User: The target is a leucine-rich repeat protein from Perkinsela sp. CCAP 1560/4: MSTILFIALHAAESREYSTHDYIRFQRHCMLAVFDLQQTRQSINRMDKTRILRWRDDPFAVCAWRGVTCMYSIVRAIEWDTELSGDHAVRLTWMDVRWLPPTVHRVLIANQFGCKPSPASTRHFPREVTNLRMSCCALFGSIDMTVLPLSLEILDLAGNQFHGELVLANLPRSLVIMNLRRNDFHSVLVDNESLPSNFRQCALCRYQKNRVHVRTVTGAPVDGRVIVERINIFGRVYID
The starting binder is a nanobody, numbered sequentially along its chain: EVQLVESGGGLVQAGGSLRLSCVASGITISNDALAWYRQPPGNERDWVATIWLSLTAYADSVKGRFTVSRDNAKNTLYLQMNSLEPEDTATYYCWDYDYRIWGQGTLVTVSS

Structure prediction before any mutation:
């Protein structure tokens, strides 16, 4: 039984988890993002990612570059080669299914040397409000029915996600989805279920590939759902 | 009451060895990340070594000379310090990352 499942089962059967339990759990999660089942190899890999500041303890996850904690709980992660300047965290591999459930904001972007890895919506951090993982060589399909309930911003642009998007039963908090430059071949929209604060879902495929768009009722798609195309010059446009 | 109590410090000649102990009471430390820090006279605390489960990590200045270990049955963290140098003179503290508590420290003095 994994440590994650063990903690979850005991939360359901006992009084509330303590801060100590969350600190232990998130350390497992944060190290597992880099670990392919062997913990010593994970630490060696951390040395090469530049995630450690000089002379820092690799087990002090709140001291990692790009990590922000509140009261020792990981609340934000920013690993972006473009936003962090010369001290950017550069990943060659990551398993985003291990992001800790307590995190509220994730920005992992522009990881062009990263090995392709799977992403699954059921593993998205349950408390996340801003989840941005753009240009990270992620693949899989997106199940909108299991998006985190507090999600406001979802940015998965520039990845390898595929399949049909079903825009129904979206979290009431959802404002923006940026799904541009992926490989979704179709979108089914329930116009009436779009959240009241919802502003935009934008998507396109790479190159000149088309996205088939339809609504549950057959009515024209709501204007907040924007399907873009890339012309022969590589520029984005709307038909 | 939750406590970490260090012991084993003292005066030792350069090239010698010491073994530090940190006994925990009021908590079980077997799954915690546990670290040794040291504070040289007039300086800030510096990280020395950490153990978590079966993993260990060391500061560059102590690699190959110091070994961190844990005895879960005794609820005790150890630091074996070999080939000691005058620059290792410091007060050594244990730290539990999970409970966020410090021990009170044990002084190590390395004479030339």
């Amino acid at each position: 039984m994994s440590t994650i499942l063990f903690i979850a089962l005991h939360a359901a059967e006992s009084r509330e988890y303590s801060t100590h339990d969350y600190i232990r759990f998130q350390r497992h999660c944060m190290l597992a993002v880099f670990d392919l089942q062997q913990t010593r190899q994970s630490i060696n890999r951390m040395d090469k990612t530049r995630i450690l500041r000089w002379r820092d303890d690799p087990f002090a996850v709140c001291a990692w570059r790009g990590v922000t904690c509140m009261y020792s709980i990981v609340r934000a992660i920013e690993w972006d080669t473009e936003l962090s300047g010369d001290h950017a965290v550069r990943l060659t591999w990551m398993d985003v299914r291990w992001l800790p459930p307590t995190v509220h904001r994730v920005l992992i972007a522009n990881q062009f040397g990263c090995k392709p890895s799977p992403a699954s919506t059921r593993h998205f951090p349950r408390e996340v409000t801003n989840l941005r993982m753009s240009c990270c060589a992620l693949f899989g399909s997106i199940d909108m029915t299991v998006l985190p309930l507090s999600l406001e911003i979802l940015d998965l642009a520039g990845n390898q996600f595929h399949g049909e998007l079903v825009l129904a039963n979206l979290p009431r908090s959802l404002v923006i989805m940026n799904l541009r430059r992926n490989d979704f071949h179709s979108v089914l929209v329930d116009n009436e279920s779009l959240p009241s604060n919802f502003r935009q879902c934008a998507l396109c495929r790479y190159q000149k590939n088309r996205v088939h768009v339809r609504t549950v009722t057959g009515a024209p798609v709501d204007g907040r759902v924007i399907v873009e195309r890339i012309n022969i010059f590589g520029r984005v446009y709307i038909d | 009451e939750v406590q970490l109590v260090e012991s084993g410090g003292g005066l030792v000649q350069a090239g010698g060895s010491l073994r530090l102990s940190c006994v925990a009471s009021g908590i079980t430390i077997s799954n915690d990340a546990l670290a040794w820090y040291r504070q040289p006279p007039g300086n800030e605390r510096d990280w020395v070594a950490t153990i978590w489960l079966s993993l260990t990590a060391y500061a560059d200045s102590v690699k190959g000379r110091f070994t961190v270990s844990r005895d879960n049955a005794k609820n005790t963290l150890y630091l074996q310090m070999n080939s000691l140098e005058p620059e290792d003179t410091a007060t050594y503290y244990c730290w539990d990352y999970d409970y966020r508590i410090w021990g009170q420290g044990t002084l190590v003095t390395v004479s030339s």

Reply: All structures and binding outcomes here are computed, not measured.

User: If we swap in D32N, does the binder hold the target any differently?

Reply: Yes, it is predicted to lose much of its hold. Binder Asp32 forms a salt bridge with target Arg24, and with neutral Asn no reliable pose emerges. The starting design seems to depend on that charge.

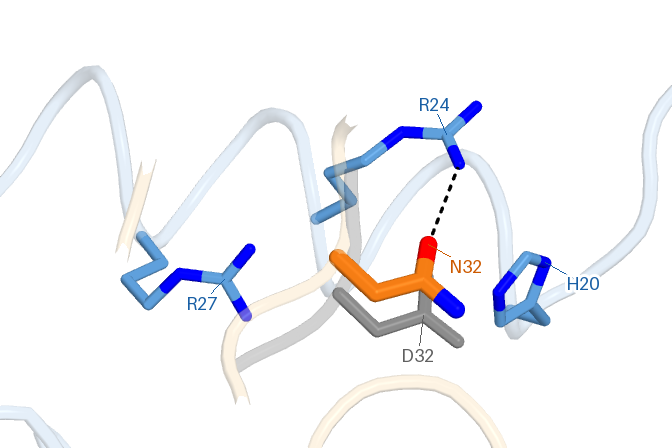
D32N near target His20, Arg24 and Arg27, with the old side chain gray, the new one orange and target residues blue. The close-ups each come from a single predicted structure, whose polar contacts are dashed; a bond that most other predictions lack is treated as absent in the text.

User: Suppose L55Y is introduced. What happens to binding?

Reply: Little change is predicted, so Leu stays. Binder Leu55 lies against target Arg40 and Phe59. The larger Tyr keeps Phe59 and exchanges Arg40 for Thr39 and Ile43, apparently an even trade.

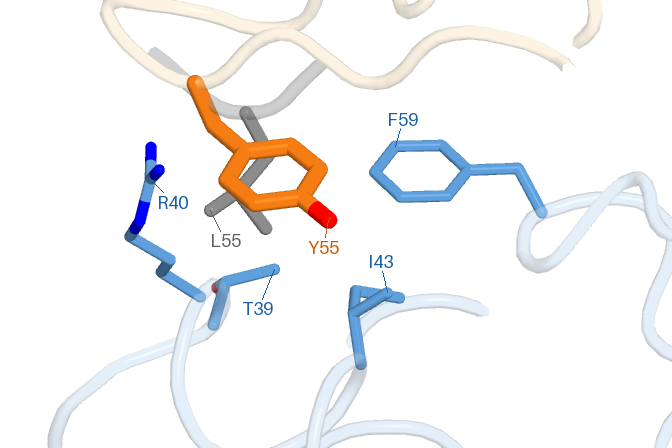
L55Y with target Thr39, Arg40, Ile43 and Phe59.

User: Do Y97L and D98L together do anything to binding?

Reply: Yes, they greatly weaken predicted binding. In the binder's CDR3, Tyr97 hydrogen-bonds to target Asp57, and Asp98 forms salt bridges with target Arg24 and Arg27. Leucine side chains can do neither, and the variant has no dependable placement. Either substitution could be responsible.

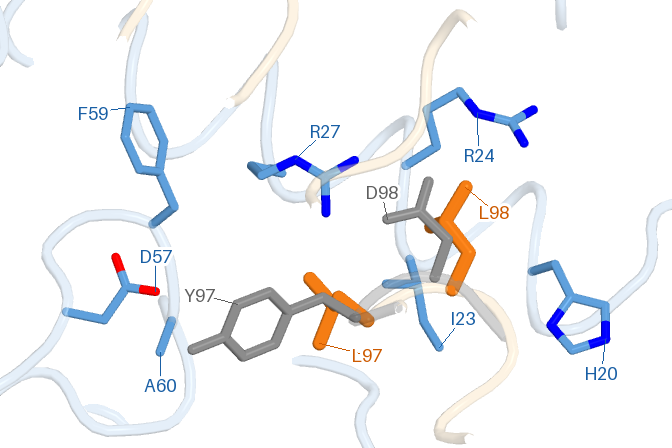
Y97L and D98L laid onto the earlier pose, near target Arg24, Arg27 and Asp57.

User: What happens when the binder carries T56E?

Reply: Predicted binding improves, making this the running best. Binder Thr56 only grazes target Ile43 and Phe59, whereas the longer, negative Glu reaches target Arg40 for a salt bridge, a likely source of the gain. Binder Asn31 also adds a backbone hydrogen bond to target Arg24.

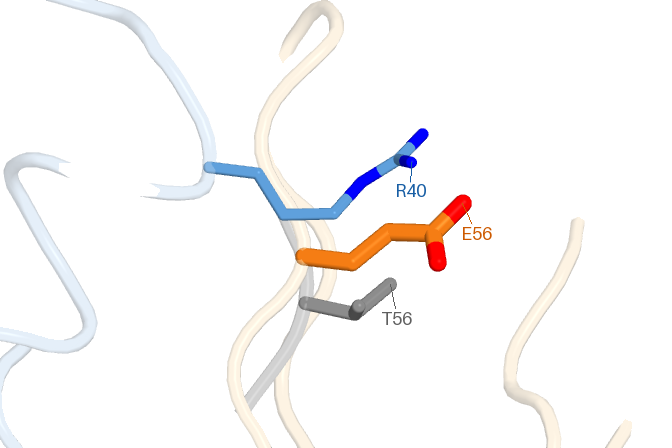
T56E with target Arg40.

User: Does the W52M variant bind more tightly or more loosely than the running best?

Reply: Neither; it is expected to bind about as well, and Trp stays. Binder Trp52 contacts target Arg27, His28, Leu31 and Phe59. Met keeps just the hydrophobic Leu31 and Phe59, suggesting that the big ring is dispensable.

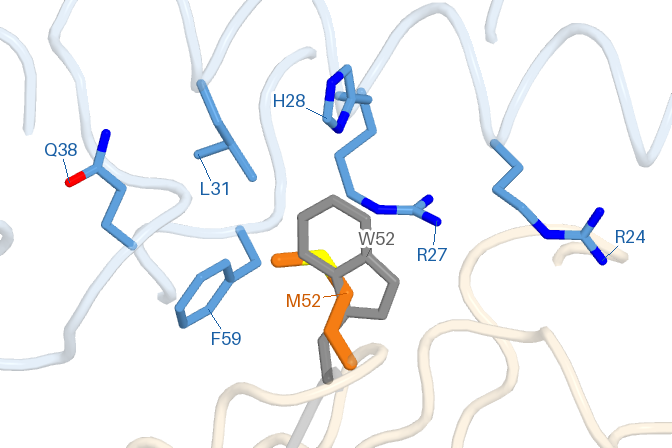
W52M with target Arg27, His28, Leu31 and Phe59.

User: Say we engineer in W52R. Gain, loss or no real change?

Reply: A large predicted loss. Binder Trp52's packing gives way to no credible pose. Arg would bring a positive charge near target Arg24 and Arg27, so repulsion is a plausible cause.

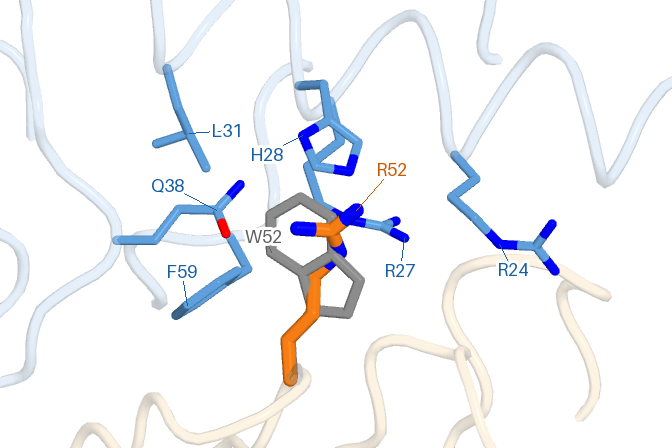
W52R laid onto the earlier pose, near target Arg24, Arg27 and Phe59.

User: If we swap in E56G, does the hold change?

Reply: Yes, the modelled hold weakens, so Glu stays. Binder Gly56 cannot bridge to target Arg40 and only brushes Ile43 and Phe59. Target Arg24 also loses its hydrogen bond with binder Asn31 and its salt bridge with binder Asp98.

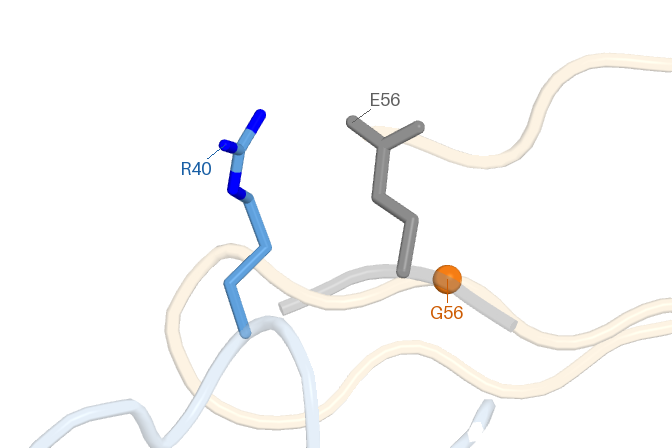
E56G with target Arg40.

User: Suppose A33M goes in. What becomes of binding?

Reply: It is predicted to weaken sharply. Binder Ala33 sits against target Arg27, and the Met variant finds no settled pose, perhaps because there is room only for a small side chain.

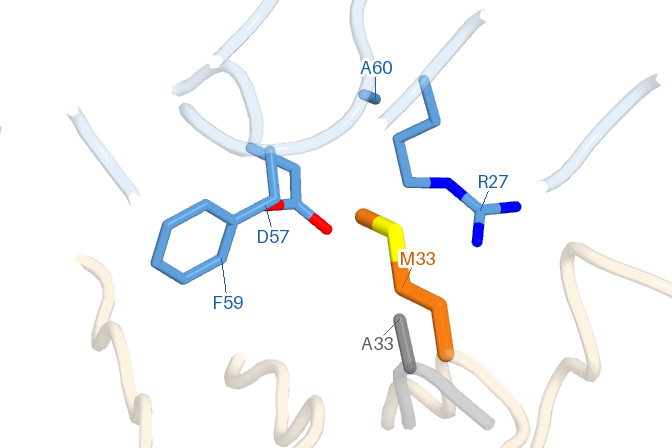
A33M with target Arg27, Asp57, Phe59 and Ala60.

User: Does pairing L55Y with E56L affect binding at all?

Reply: Not really; the prediction is neutral, and neither is kept. Binder Leu56 gives up the salt bridge with target Arg40 and makes no lasting contact. Binder Tyr55 retains Leu's packing against target Thr39 and Phe59 and adds a hydrogen bond to the backbone of target Leu36, which may compensate.

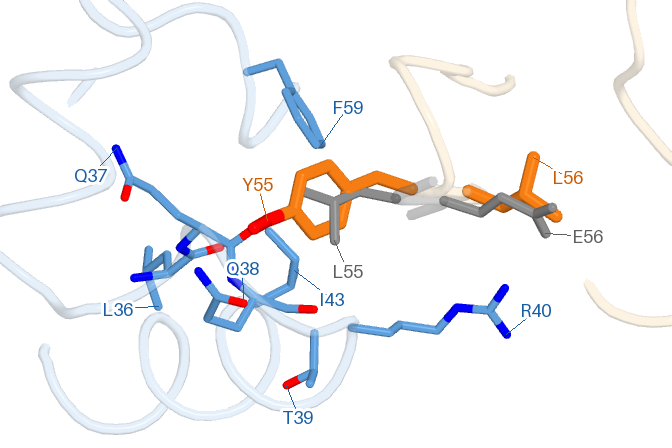
L55Y and E56L with target Leu36, Thr39, Arg40 and Phe59.

User: What happens when the binder carries A57E?

Reply: Predicted binding deteriorates badly. Binder Ala57 rests on target Phe59, and Glu leaves the binder's placement uncertain. A charge probably fits poorly against this hydrophobic patch.

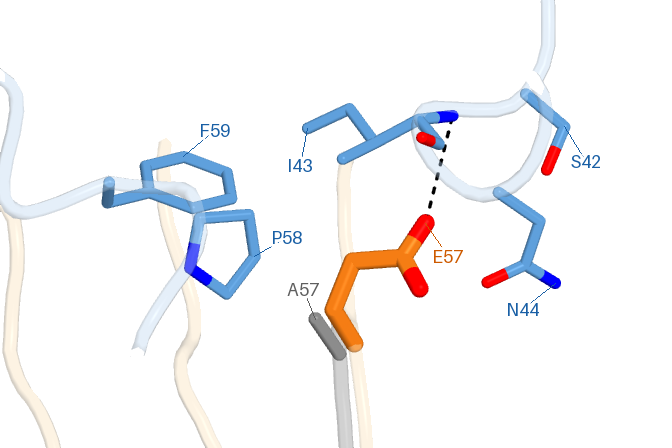
A57E with target Ile43, Pro58 and Phe59.

User: With W52Y and L53Q, is binding tighter or looser than for the running best?

Reply: Looser, by prediction. Binder Tyr52 keeps Trp's contacts except target His28, while binder Gln53 skims target Gln37 where Leu had no steady partner. Binder Glu56 also loses its salt bridge with target Arg40. That may matter, but neither substitution can be singled out.

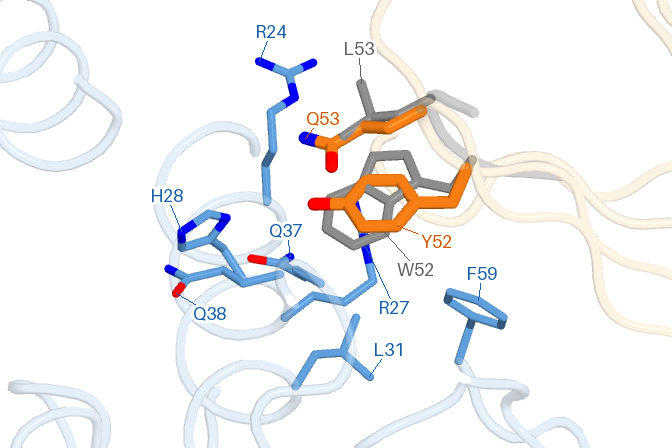
W52Y and L53Q with target Arg27, His28, Leu31, Gln37 and Phe59.

User: Say we engineer in A57L and R100E. Gain, loss or no real change?

Reply: A predicted gain, and both join Glu56 in the running best. Binder Leu57 extends Ala's contact with target Phe59 to Ile43 and Pro58. Binder Glu100, like Arg, touches target Ile23 and hydrogen-bonds to Ser72, though it drops a bond to target Tyr71's backbone. Fuller packing or less positive charge facing an arginine-rich surface could each explain it.

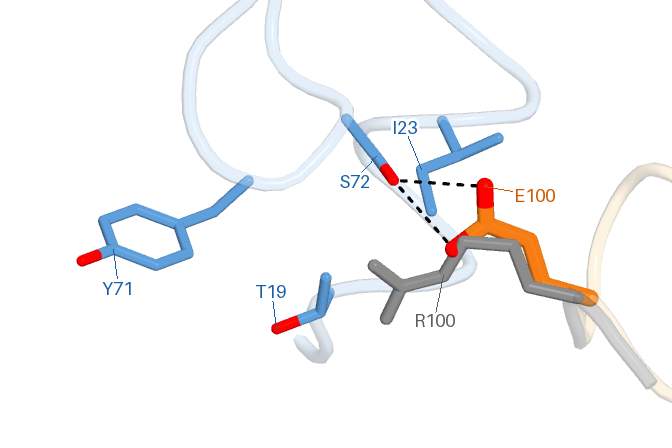
R100E with target Thr19, Ile23, Tyr71 and Ser72.

User: If we swap D32N into this running best, does it hold any differently?

Reply: Not really; the predicted hold is about the same, and Asp stays. Binder Asn32 replaces the salt bridge to target Arg24 with a hydrogen bond. This substitution was very costly in the starting design, so the intervening changes seem to make that charge less critical.

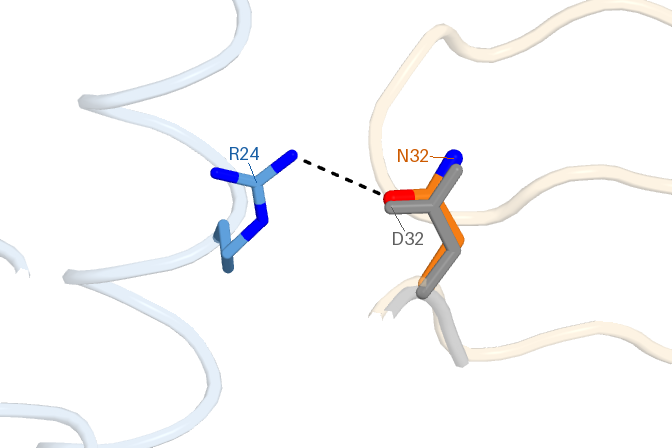
D32N with target Arg24.

User: Suppose Y97V is introduced. How does binding respond?

Reply: It is expected to weaken greatly. Binder Tyr97 hydrogen-bonds to target Asp57 and lies against Asp57 and Phe59. Val yields no trustworthy pose, plausibly because it lacks both the reach and the hydroxyl.

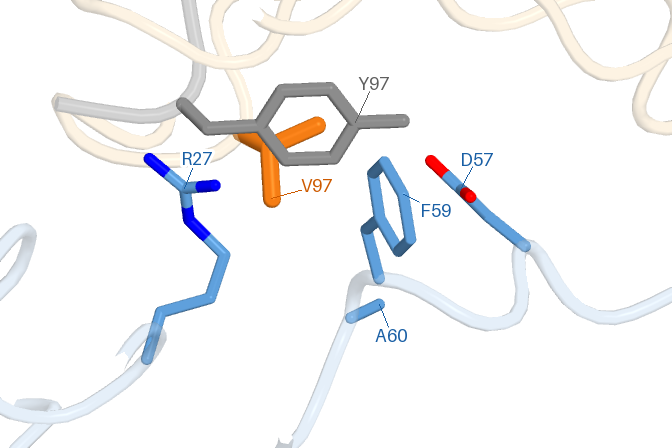
Y97V with target Arg27, Asp57, Phe59 and Ala60.

User: Do A33V and Y97F together change binding?

Reply: Yes, computed binding falls steeply. Binder Ala33 and Tyr97 both touch target Phe59, and the variant cannot be placed reliably. Val adds bulk, while Phe removes the hydroxyl suited to target Asp57. Either or both could be at fault.

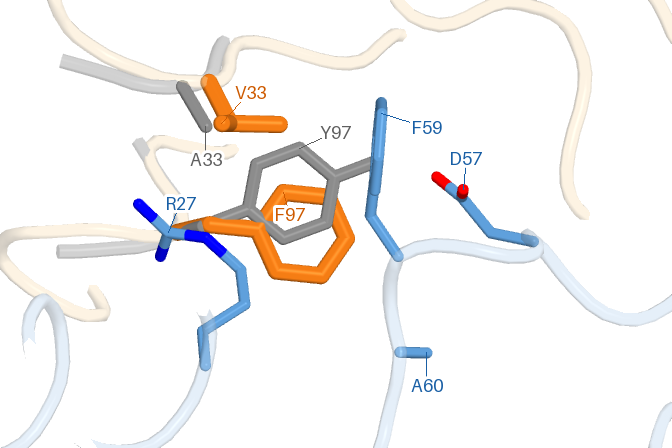
Y97F and A33V with target Arg27, Asp57, Phe59 and Ala60.

User: What happens when the binder carries W52D?

Reply: Predicted binding improves, giving a new running best. Binder Trp52 touches target His28 and Phe59 at this stage, and Asp keeps only Phe59. Backbone hydrogen bonds appear from binder Asn31 to target Arg24 and from binder Glu56 to target Arg40, while binder Leu57 leaves target Pro58. Asp52 makes no salt bridge, so attraction to the nearby arginines is only an inference.

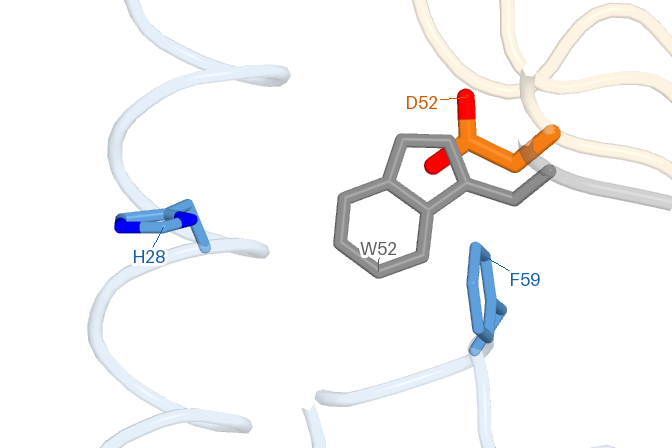
W52D with target His28 and Phe59.

User: Does the variant with D52T and Y99L bind more tightly or more loosely?

Reply: Far more loosely, the prediction says, so neither is kept. Binder Thr52 still touches target Phe59 but lacks the charge. Binder Leu99 still touches target His20 but loses Tyr's hydrogen bond. Contacts of binder Ala33 with target Phe59 and binder Leu55 with target Arg40 also vanish. The substitutions' effects cannot be separated.

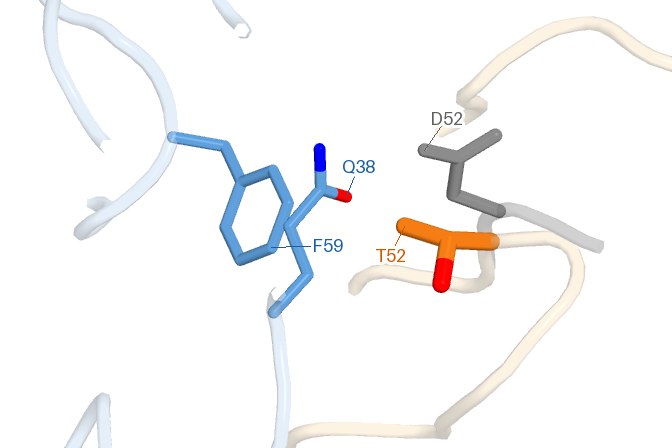
D52T with target Gln38 and Phe59.

User: Which design is best overall?

Reply: The one carrying W52D, T56E, A57L and R100E, which has a confidently modelled interface and is predicted to bind far better than the start: EVQLVESGGGLVQAGGSLRLSCVASGITISNDALAWYRQPPGNERDWVATIDLSLELYADSVKGRFTVSRDNAKNTLYLQMNSLEPEDTATYYCWDYDYEIWGQGTLVTVSS

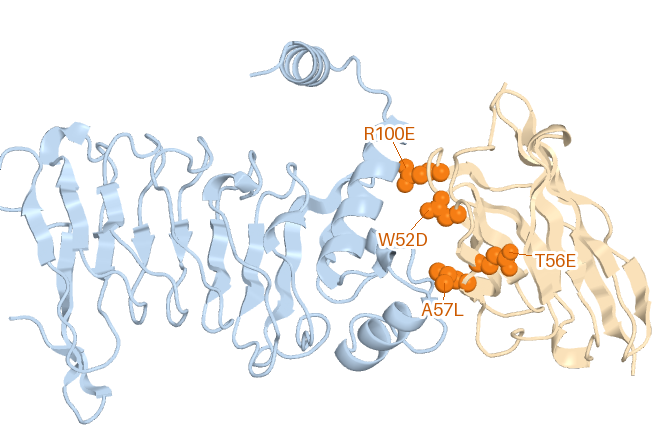
The final complex, with the target pale blue, the binder pale orange and the substituted side chains as orange spheres.

User: What does this target want from a binder?

Reply: The predictions favor acidic side chains facing its arginines. Binder Asp32 and Asp98 pair with target Arg24, and Asp98 also with Arg27, although Asn32 is tolerated in a later design. Binder Asp52 and Glu56 are favored too, even though neither forms a salt bridge in the final complex.

They also favor hydrophobic packing around target Phe59, Pro58 and Ile43, supplied by a small Ala33 and by Trp47, Leu55 and Leu57 on the binder. Hydrogen bonds complete the interface: binder Tyr37 and Tyr97 to target Asp57, binder Tyr99 to target His20, and binder Glu100 to target Ser72. Leu57 and Glu100 are supported only as a pair.

On the binder, the predictions argue against bulk at 33, Arg at 52, Gly at 56, Glu at 57 and replacing Tyr97. Keeping Asp98 and Tyr99 also looks prudent, though that evidence comes from paired substitutions.